# Reading a nanobody interface with a RelE/ParE family toxin

Target, a type II toxin-antitoxin system RelE/ParE family toxin from Capnocytophaga canimorsus (possibly one domain of it): MSRLVVWTRIAENELYNSLDYWMKHNKSSVYSNKVFSSVQANLKLLIKNPYLGSPFRYAGVRRFTIMKRFSLYYYFDDDYLYIVHFWDNSRDLENF

Starting nanobody, numbered sequentially along the chain: EVQLVESGGGLVQAGGSLRLSCVASGILDEYSITAWYRQPPGNERDWVATILGTYTYYADSVKGRFTVSRDNAKNTLYLQMNSLEPEDTATYYCWDYRGAIWGQGTLVTVSS

The predicted pose of the binder on its target:
């Protein structure tokens, strides 16, 4: 059984801003493509086994780290995996 | 809830081309994540392509052959499919990651 992935507006903005940042910073799509491919590959794992992420602060919210740098924050039910944040771990959480 | 209506499918010879369209009832902007999926007969839905702003991403199986695009003013997502192969035979669905409901999809059949 595969879940559908849903992104909150906040998480959509965060992903866009991360991919846009790396595209502009590197003046090349190579790294941003790698980031997106890694997100997609790991979402494929999480929709089948959402317990792969670790519990995070709030009840039901889990965290899954990608490329040792980015984290997906999510919760889930039987039908959906809800992405609520996509975060670059090199940033201080207080800057959020 | 967001409704999605796919169109443009049909029967095509291997090597041919088709352009699929998907009209969303919700408003699309540069932050919207939208995608094409496909479901081959008897199989699960597989991711095909995603568009986010000006950034596009493709499954390895379709890179170089398929192009995704979007006209946000028309709330419409497109998939240009070139160099079609029999393995591309599937029902094609669009998806808006804000929590759209799957439509009926549009059937693409590629004959050898």
């Amino acid at each position: 059984m595969s879940r559908l992935v849903v992104w909150t507006r906040i998480a959509e903005n965060e992903l866009y801003n991360s991919l846009d940042y790396w595209m502009k910073h590197n003046k090349s799509s190579v790294y941003s493509n790698k980031v997106f491919s890694s997100v997609q590959a790991n979402l494929k794992l999480l929709i089948k086994n959402p317990y792969l992420g670790s519990p995070f602060r709030y009840a039901g919210v889990r965290r899954f780290t990608i490329m040792k740098r980015f984290s997906l924050y999510y919760y889930f039910d039987d039908d959906y995996l809800y992405i609520v944040h996509f975060w670059d771990n090199s940033r201080d959480l207080e800057n959020f | 809830e967001v409704q999605l209506v796919e169109s443009g499918g049909g029967l095509v010879q291997a090597g041919g081309s088709l352009r699929l369209s998907c009209v969303a009832s919700g408003i699309l902007d540069e932050y919207s994540i939208t995608a094409w999926y496909r479901q081959p007969p008897g199989n699960e839905r597989d991711w095909v392509a995603t568009i986010l702003g000006t950034y596009t991403y493709y499954a390895d199986s379709v890179k170089g052959r398929f192009t995704v695009s979007r006209d946000n003013a028309k709330n419409t997502l497109y998939l240009q499919m070139n160099s079609l192969e029999p393995e591309d035979t599937a029902t094609y669905y669009c998806w808006d990651y804000r929590g759209a409901i799957w439509g009926q999809g549009t059937l693409v059949t590629v004959s050898s």

The site combines helices, carrying target residues such as R9, E12, Y16, L19 and F36, with a strand running from L4 to W7. The nanobody's CDR1 sits near R9 and E12, CDR2 lies against the helices, and CDR3 meets the strand. Every structure and outcome here comes from prediction, with nothing measured in the lab. Each mutant is compared with its parent, the best design so far.

## 1. Aromatic swaps in CDR2

What happens when the binder takes L52Y, Y55F and Y57W together? Computed binding goes down sharply. In the parent, L52 rests against target L15 and Y16, Y55 touches Y16 and M23 while hydrogen bonding to D20, and Y57 covers L19, N33 and F36. The mutant cannot be placed reliably, so crowding at 52 and 57 and the missing hydroxyl at 55 are only possible explanations.

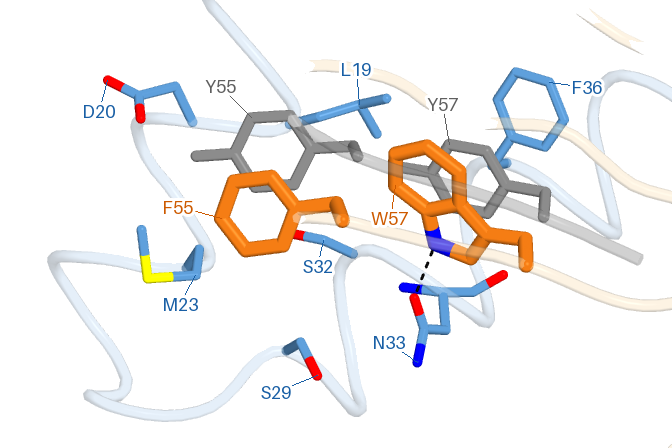
Binder swaps Y57W and Y55F near target L19, D20, M23 and F36, with old side chains gray, new ones orange and target residues blue. The close-ups each come from a single predicted structure, whose polar contacts are dashed; only those that persist from model to model count as bonds in the text.

## 2. Charges in CDR2 and CDR3

How does the binder respond to L52D with Y97R? It is predicted to bind far worse, and its position becomes uncertain. Aspartate brings charge to a leucine that lay against target L15 and Y16, while arginine replaces a ring beside target V5 and W7. Either swap may suit these largely nonpolar surroundings poorly.

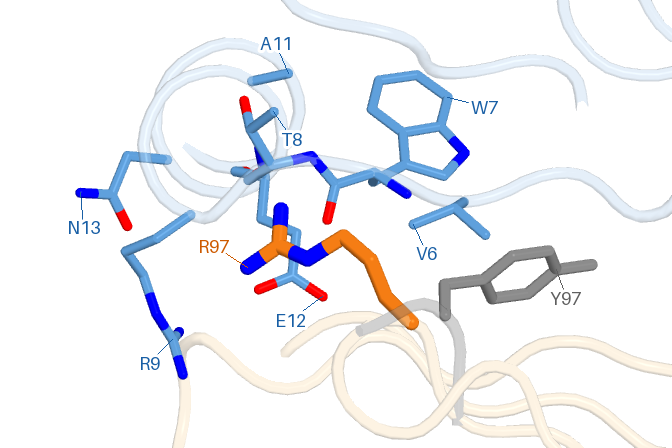
Y97R, laid onto the parent's pose, near target W7, R9 and E12.

## 3. Threonine in CDR1

What does Y31T do on its own? Predicted binding is reduced. The binder's tyrosine leans on target N13 and Y16, whereas threonine only grazes R9, E12 and N13. The shorter side chain probably cannot span the gap in this pose.

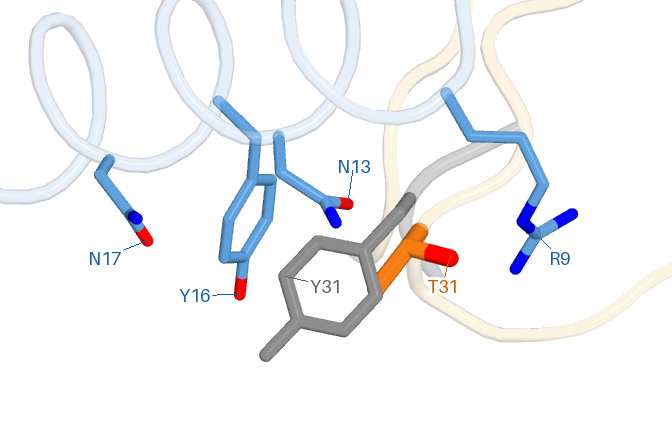
Y31T beside target R9, N13 and Y16.

## 4. Proline in CDR1

Where does D29P leave the binder? It comes out behind in the prediction. D29 forms a salt bridge with target R9, and proline keeps no consistent contact. Binder Y31 also leaves N13 and W95 leaves L4, although framework E44 gains a salt bridge to target K48. Both the lost charge and a stiffer loop could contribute, and the starting design remains the parent.

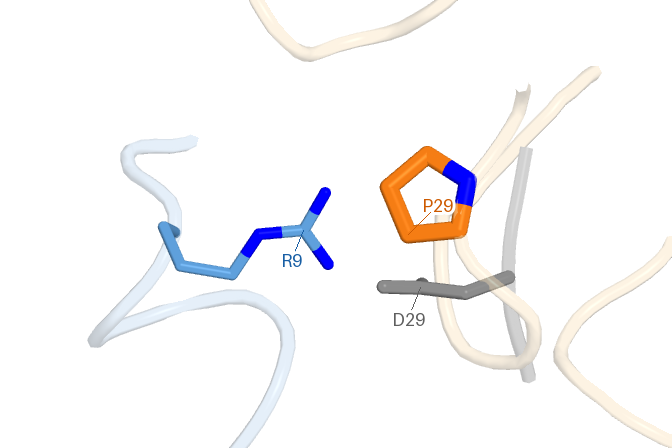
D29P beside target R9.

## 5. Related side chains in CDR1 and CDR2

What follows from I33V, L52I and Y57H? The combination is computed to be strongly unfavorable. Binder I33 normally fits against target W7 and E12, and valine is shorter. Isoleucine moves the branch of L52, while histidine offers target L19 and F36 a smaller, more polar ring. The fit may suffer at any of these places, but no dependable pose emerges to show which.

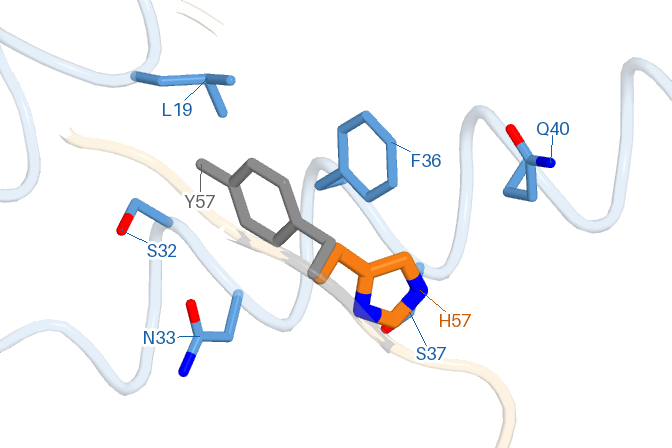
Y57H, laid onto the parent's pose, near target L19, N33 and F36.

## 6. A swap in each loop

What comes of combining S32G, Y57F and Y97S? Computed binding goes up sharply, and this mutant becomes the parent. Binder F57 keeps target L19, N33 and F36 and adds M23, suggesting that a ring without a hydroxyl suits this mostly hydrophobic patch. S97 gives up target V5 but stays against W7, retains the backbone hydrogen bond to it, and adds a hydrogen bond to E12. G32, like the serine before it, hardly meets the target.

The framework engages too: binder Y37 hydrogen bonds to target Q40, while E44 and D46 form salt bridges with K48 and K44, respectively. Meanwhile, binder Y31 leaves N13 and Y16, and I33 loses its backbone hydrogen bond to E12. No single swap can be credited for the gain.

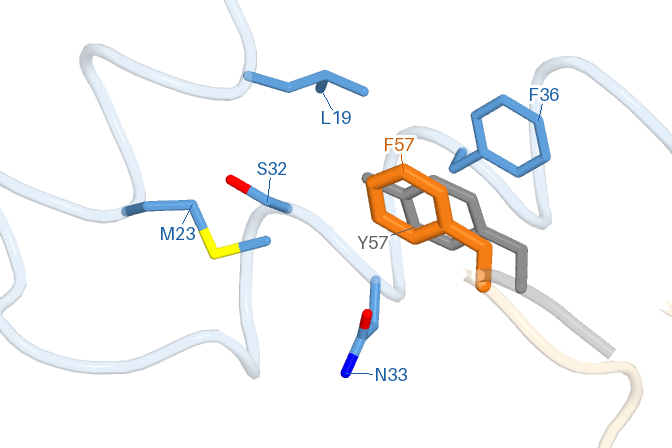
Y57F among target L19, M23, N33 and F36.

## 7. Tryptophan and serines

How do Y31W, G32S and Y58S compare with this parent? Predicted binding is essentially unchanged, so the parent stays. W31 reaches target Y16, where the tyrosine merely brushed E12, and binder I33 recovers its backbone hydrogen bond to E12. S32 remains marginal, and S58 drops a faint contact with target S37. These positions may be tolerant, or their effects may cancel.

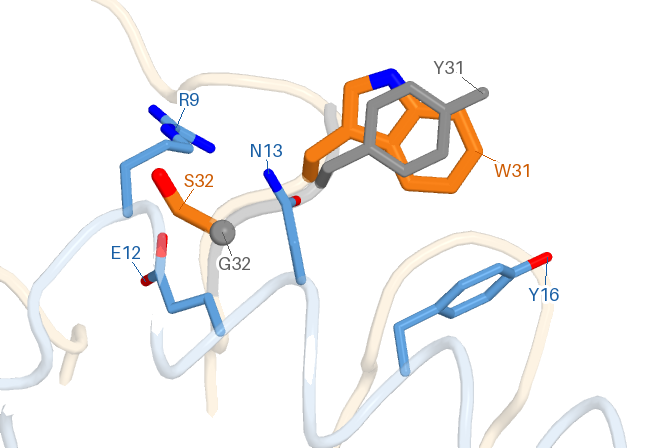
Y31W and G32S near target R9, E12, N13 and Y16.

## 8. Aspartate and leucine in CDR2

What is the effect of Y55D with F57L? The mutant falls far behind in the prediction and has no trustworthy placement. Both swaps remove rings that touch target M23. Aspartate would also bring negative charge near target D20, formerly the hydrogen-bond partner of Y55, so repulsion may add to the loss of packing.

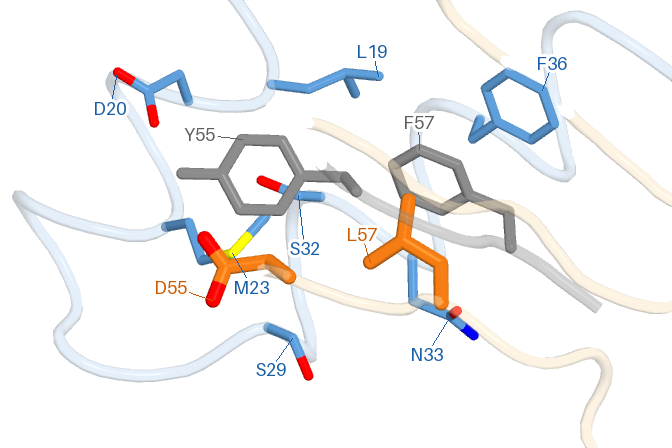
F57L and Y55D near target L19, D20, M23 and F36.

## 9. Leucine in CDR2, proline in CDR3

And if F57L is paired with G99P? Predicted binding is greatly reduced. L57 holds target M23, N33 and F36 but loses L19, and P99 lacks glycine's light touch on V6.

The interface rearranges: binder L52 trades L15 for L19, I33 leaves W7, and T54 loses a hydrogen bond to Y16, while W47 gains S37 and the Y58 backbone bonds to N33. Leucine may underfill the patch, or proline may distort CDR3.

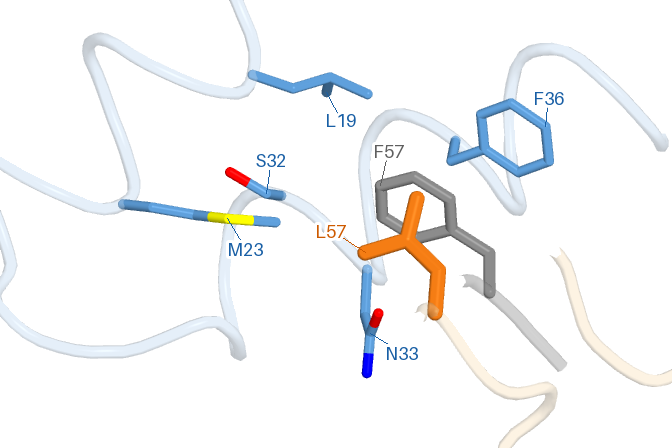
F57L among target L19, M23, N33 and F36.

## 10. Nonpolar swaps in CDR3

How does the prediction treat S97L with G99A? Computed binding drops steeply, leaving the pose unresolved. Leucine cannot reproduce the serine side chain's hydrogen bonding near target E12, and alanine restricts the backbone near target V6. Either might disturb the pairing with W7, though tyrosine at 97 shows that bulk alone need not prevent it.

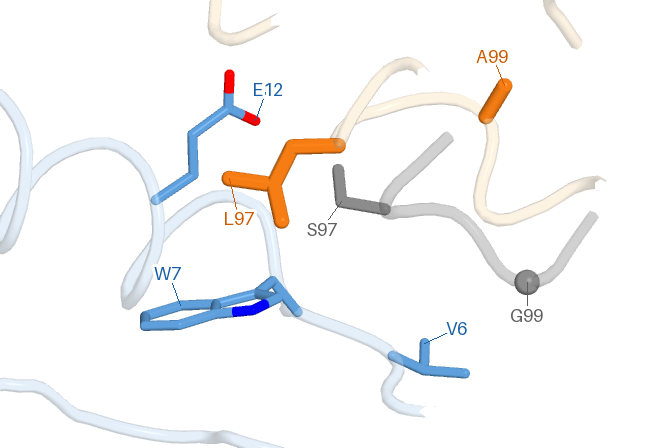
S97L and G99A near target V6, W7 and E12.

## 11. Lysine and histidine in CDR2

What do Y55K and T56H bring? This mutant is predicted to bind much worse, with no reliable pose. Lysine could in principle pair with target D20, but it lacks the flat ring that lies against Y16 and M23. Since binder T56 only skims target N33, the loss of Y55 seems the likelier cause.

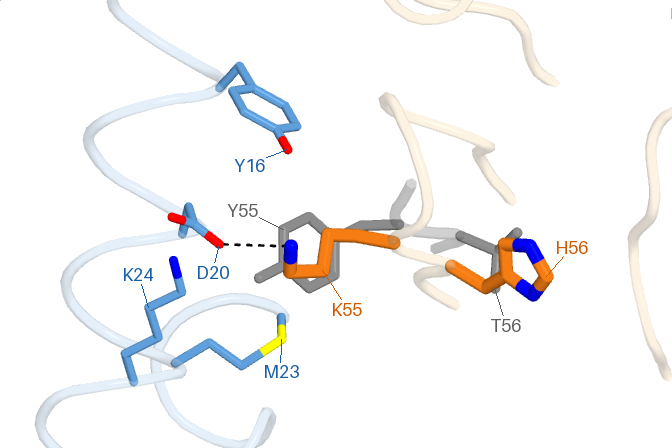
Y55K and T56H near target Y16, D20, M23 and K24.

## 12. Conservative swaps across the loops

Where do D29E, T50V and R98K lead? Together they are computed to be unfavorable. E29 forms a salt bridge with target R9, whereas this parent's D29 sits near the like-charged E12. V50 keeps threonine's contact with F36, K98 stays peripheral, and binder W47 gains S37.

However, binder W95 leaves V5, and S97 loses its backbone hydrogen bond to W7. Loosening CDR3 from the strand plausibly outweighs the new salt bridge.

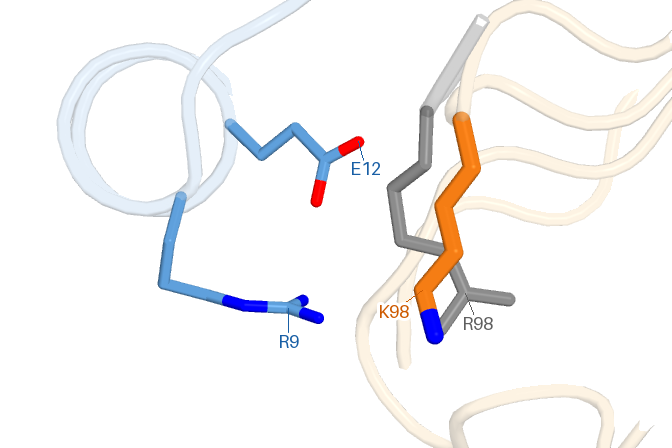
R98K beside target R9 and E12.

## 13. Tryptophan in CDR2, valine in CDR3

How does the binder fare with F57W and S97V? Predicted binding is reduced by a wide margin, and the complex cannot be modelled with confidence. Tryptophan may fit awkwardly among target L19, M23 and F36, while valine removes the hydroxyl near E12. The two effects cannot be separated.

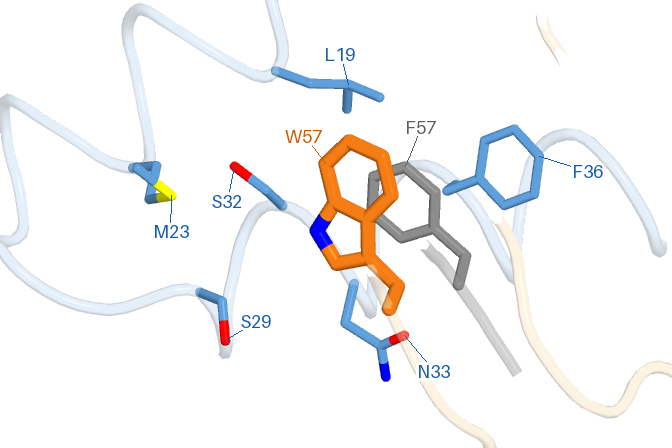
F57W near target L19, M23, N33 and F36.

## 14. Positive charges in CDR2 and CDR3

What changes with T56R and A100K? The mutant comes out ahead in the prediction and becomes the parent. Before and after, binder position 56 only brushes target N33, and position 100 only brushes L4. These contacts do not explain the improvement.

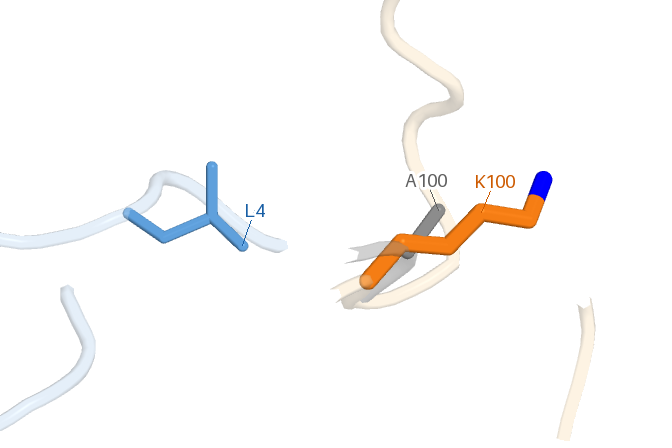
A100K beside target L4.

## 15. Arginine in CDR2

What does G53R do alone? Predicted binding is improved, and the swap is carried forward. Glycine scarcely reaches target Y16, but arginine lies against that ring and hydrogen bonds to N13. Its long stem and polar tip seem well matched to these neighbors. The backbone of binder Y31 also gains a hydrogen bond to target R9, while T54 loses its bond to Y16.

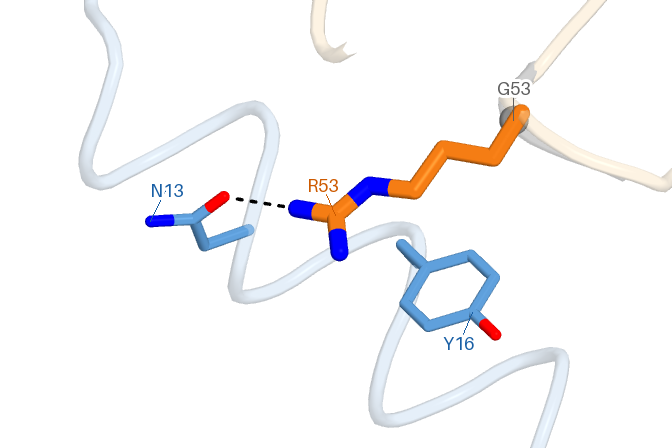
G53R beside target N13 and Y16.

## 16. Isoleucine and aromatics in CDR2

What results from L52I, R53Y and F57W? The set is computed to be highly unfavorable, and the parent stays. I52 keeps target Y16 but loses L15. Y53 also keeps Y16 but lacks arginine's hydrogen bond to N13. W57 retains L19 and F36 and adds a hydrogen bond to N33, yet loses M23.

Binder Y31 trades its backbone bond to R9 for contact with Y16, and the I33 backbone bonds to E12 again. These gains apparently cannot offset a poorer CDR2 fit.

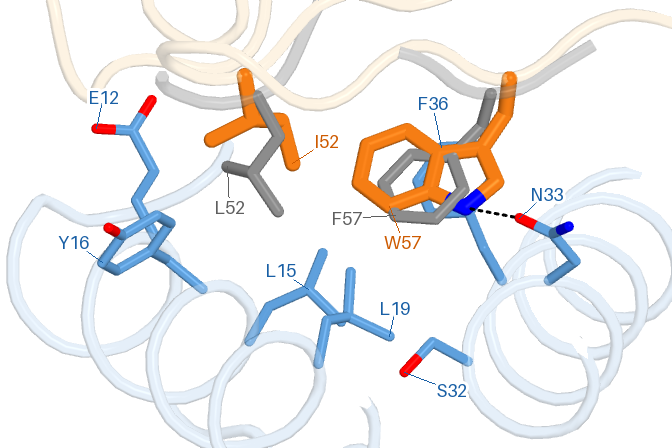
F57W and L52I near target L15, Y16, L19, N33 and F36.

## The resulting design

The best design is mutant 15, which carries S32G, G53R, T56R, Y57F, Y97S and A100K. It is predicted to bind far better than the start, with a confidently modelled interface in which binder K100 also meets target Y80.

Its sequence: EVQLVESGGGLVQAGGSLRLSCVASGILDEYGITAWYRQPPGNERDWVATILRTYRFYADSVKGRFTVSRDNAKNTLYLQMNSLEPEDTATYYCWDSRGKIWGQGTLVTVSS

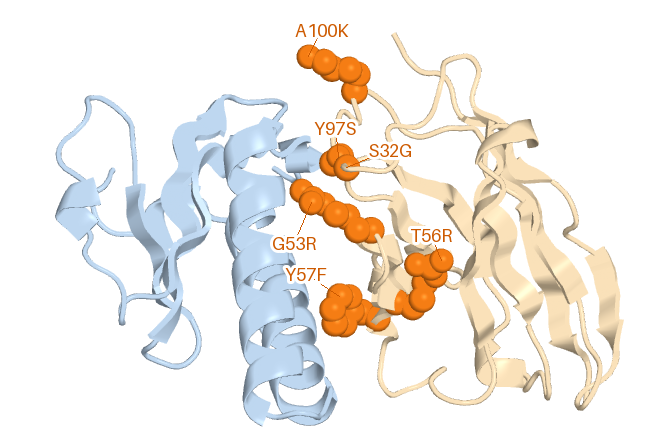
The final complex, with the target pale blue, the binder pale orange and side chains that differ from the start as orange spheres.

## What this target wants

Along the helices, the predictions favor a closely fitted CDR2: leucine at 52 against target L15 and Y16, arginine at 53 reaching N13 and Y16, tyrosine at 55 bonding to D20, and phenylalanine at 57 covering L19, M23 and F36. At the strand, they favor backbone pairing with target W7 and a serine at 97 that can also reach E12, with binder I33, W95 and W102 supplying hydrophobic contact. The favored model also has binder W47 and T50 against F36, Y37 bonding to Q40, and acidic D29, E44 and D46 facing target R9, K44 and K48.

The predictions disfavor D29P and Y31T in the starting design. They also disfavor every combination that replaces L52 or Y55, puts tryptophan, histidine or leucine at 57, puts arginine, leucine or valine at 97, or replaces G99. Because those swaps come in groups, they are cautions about each position, and their individual costs remain unknown.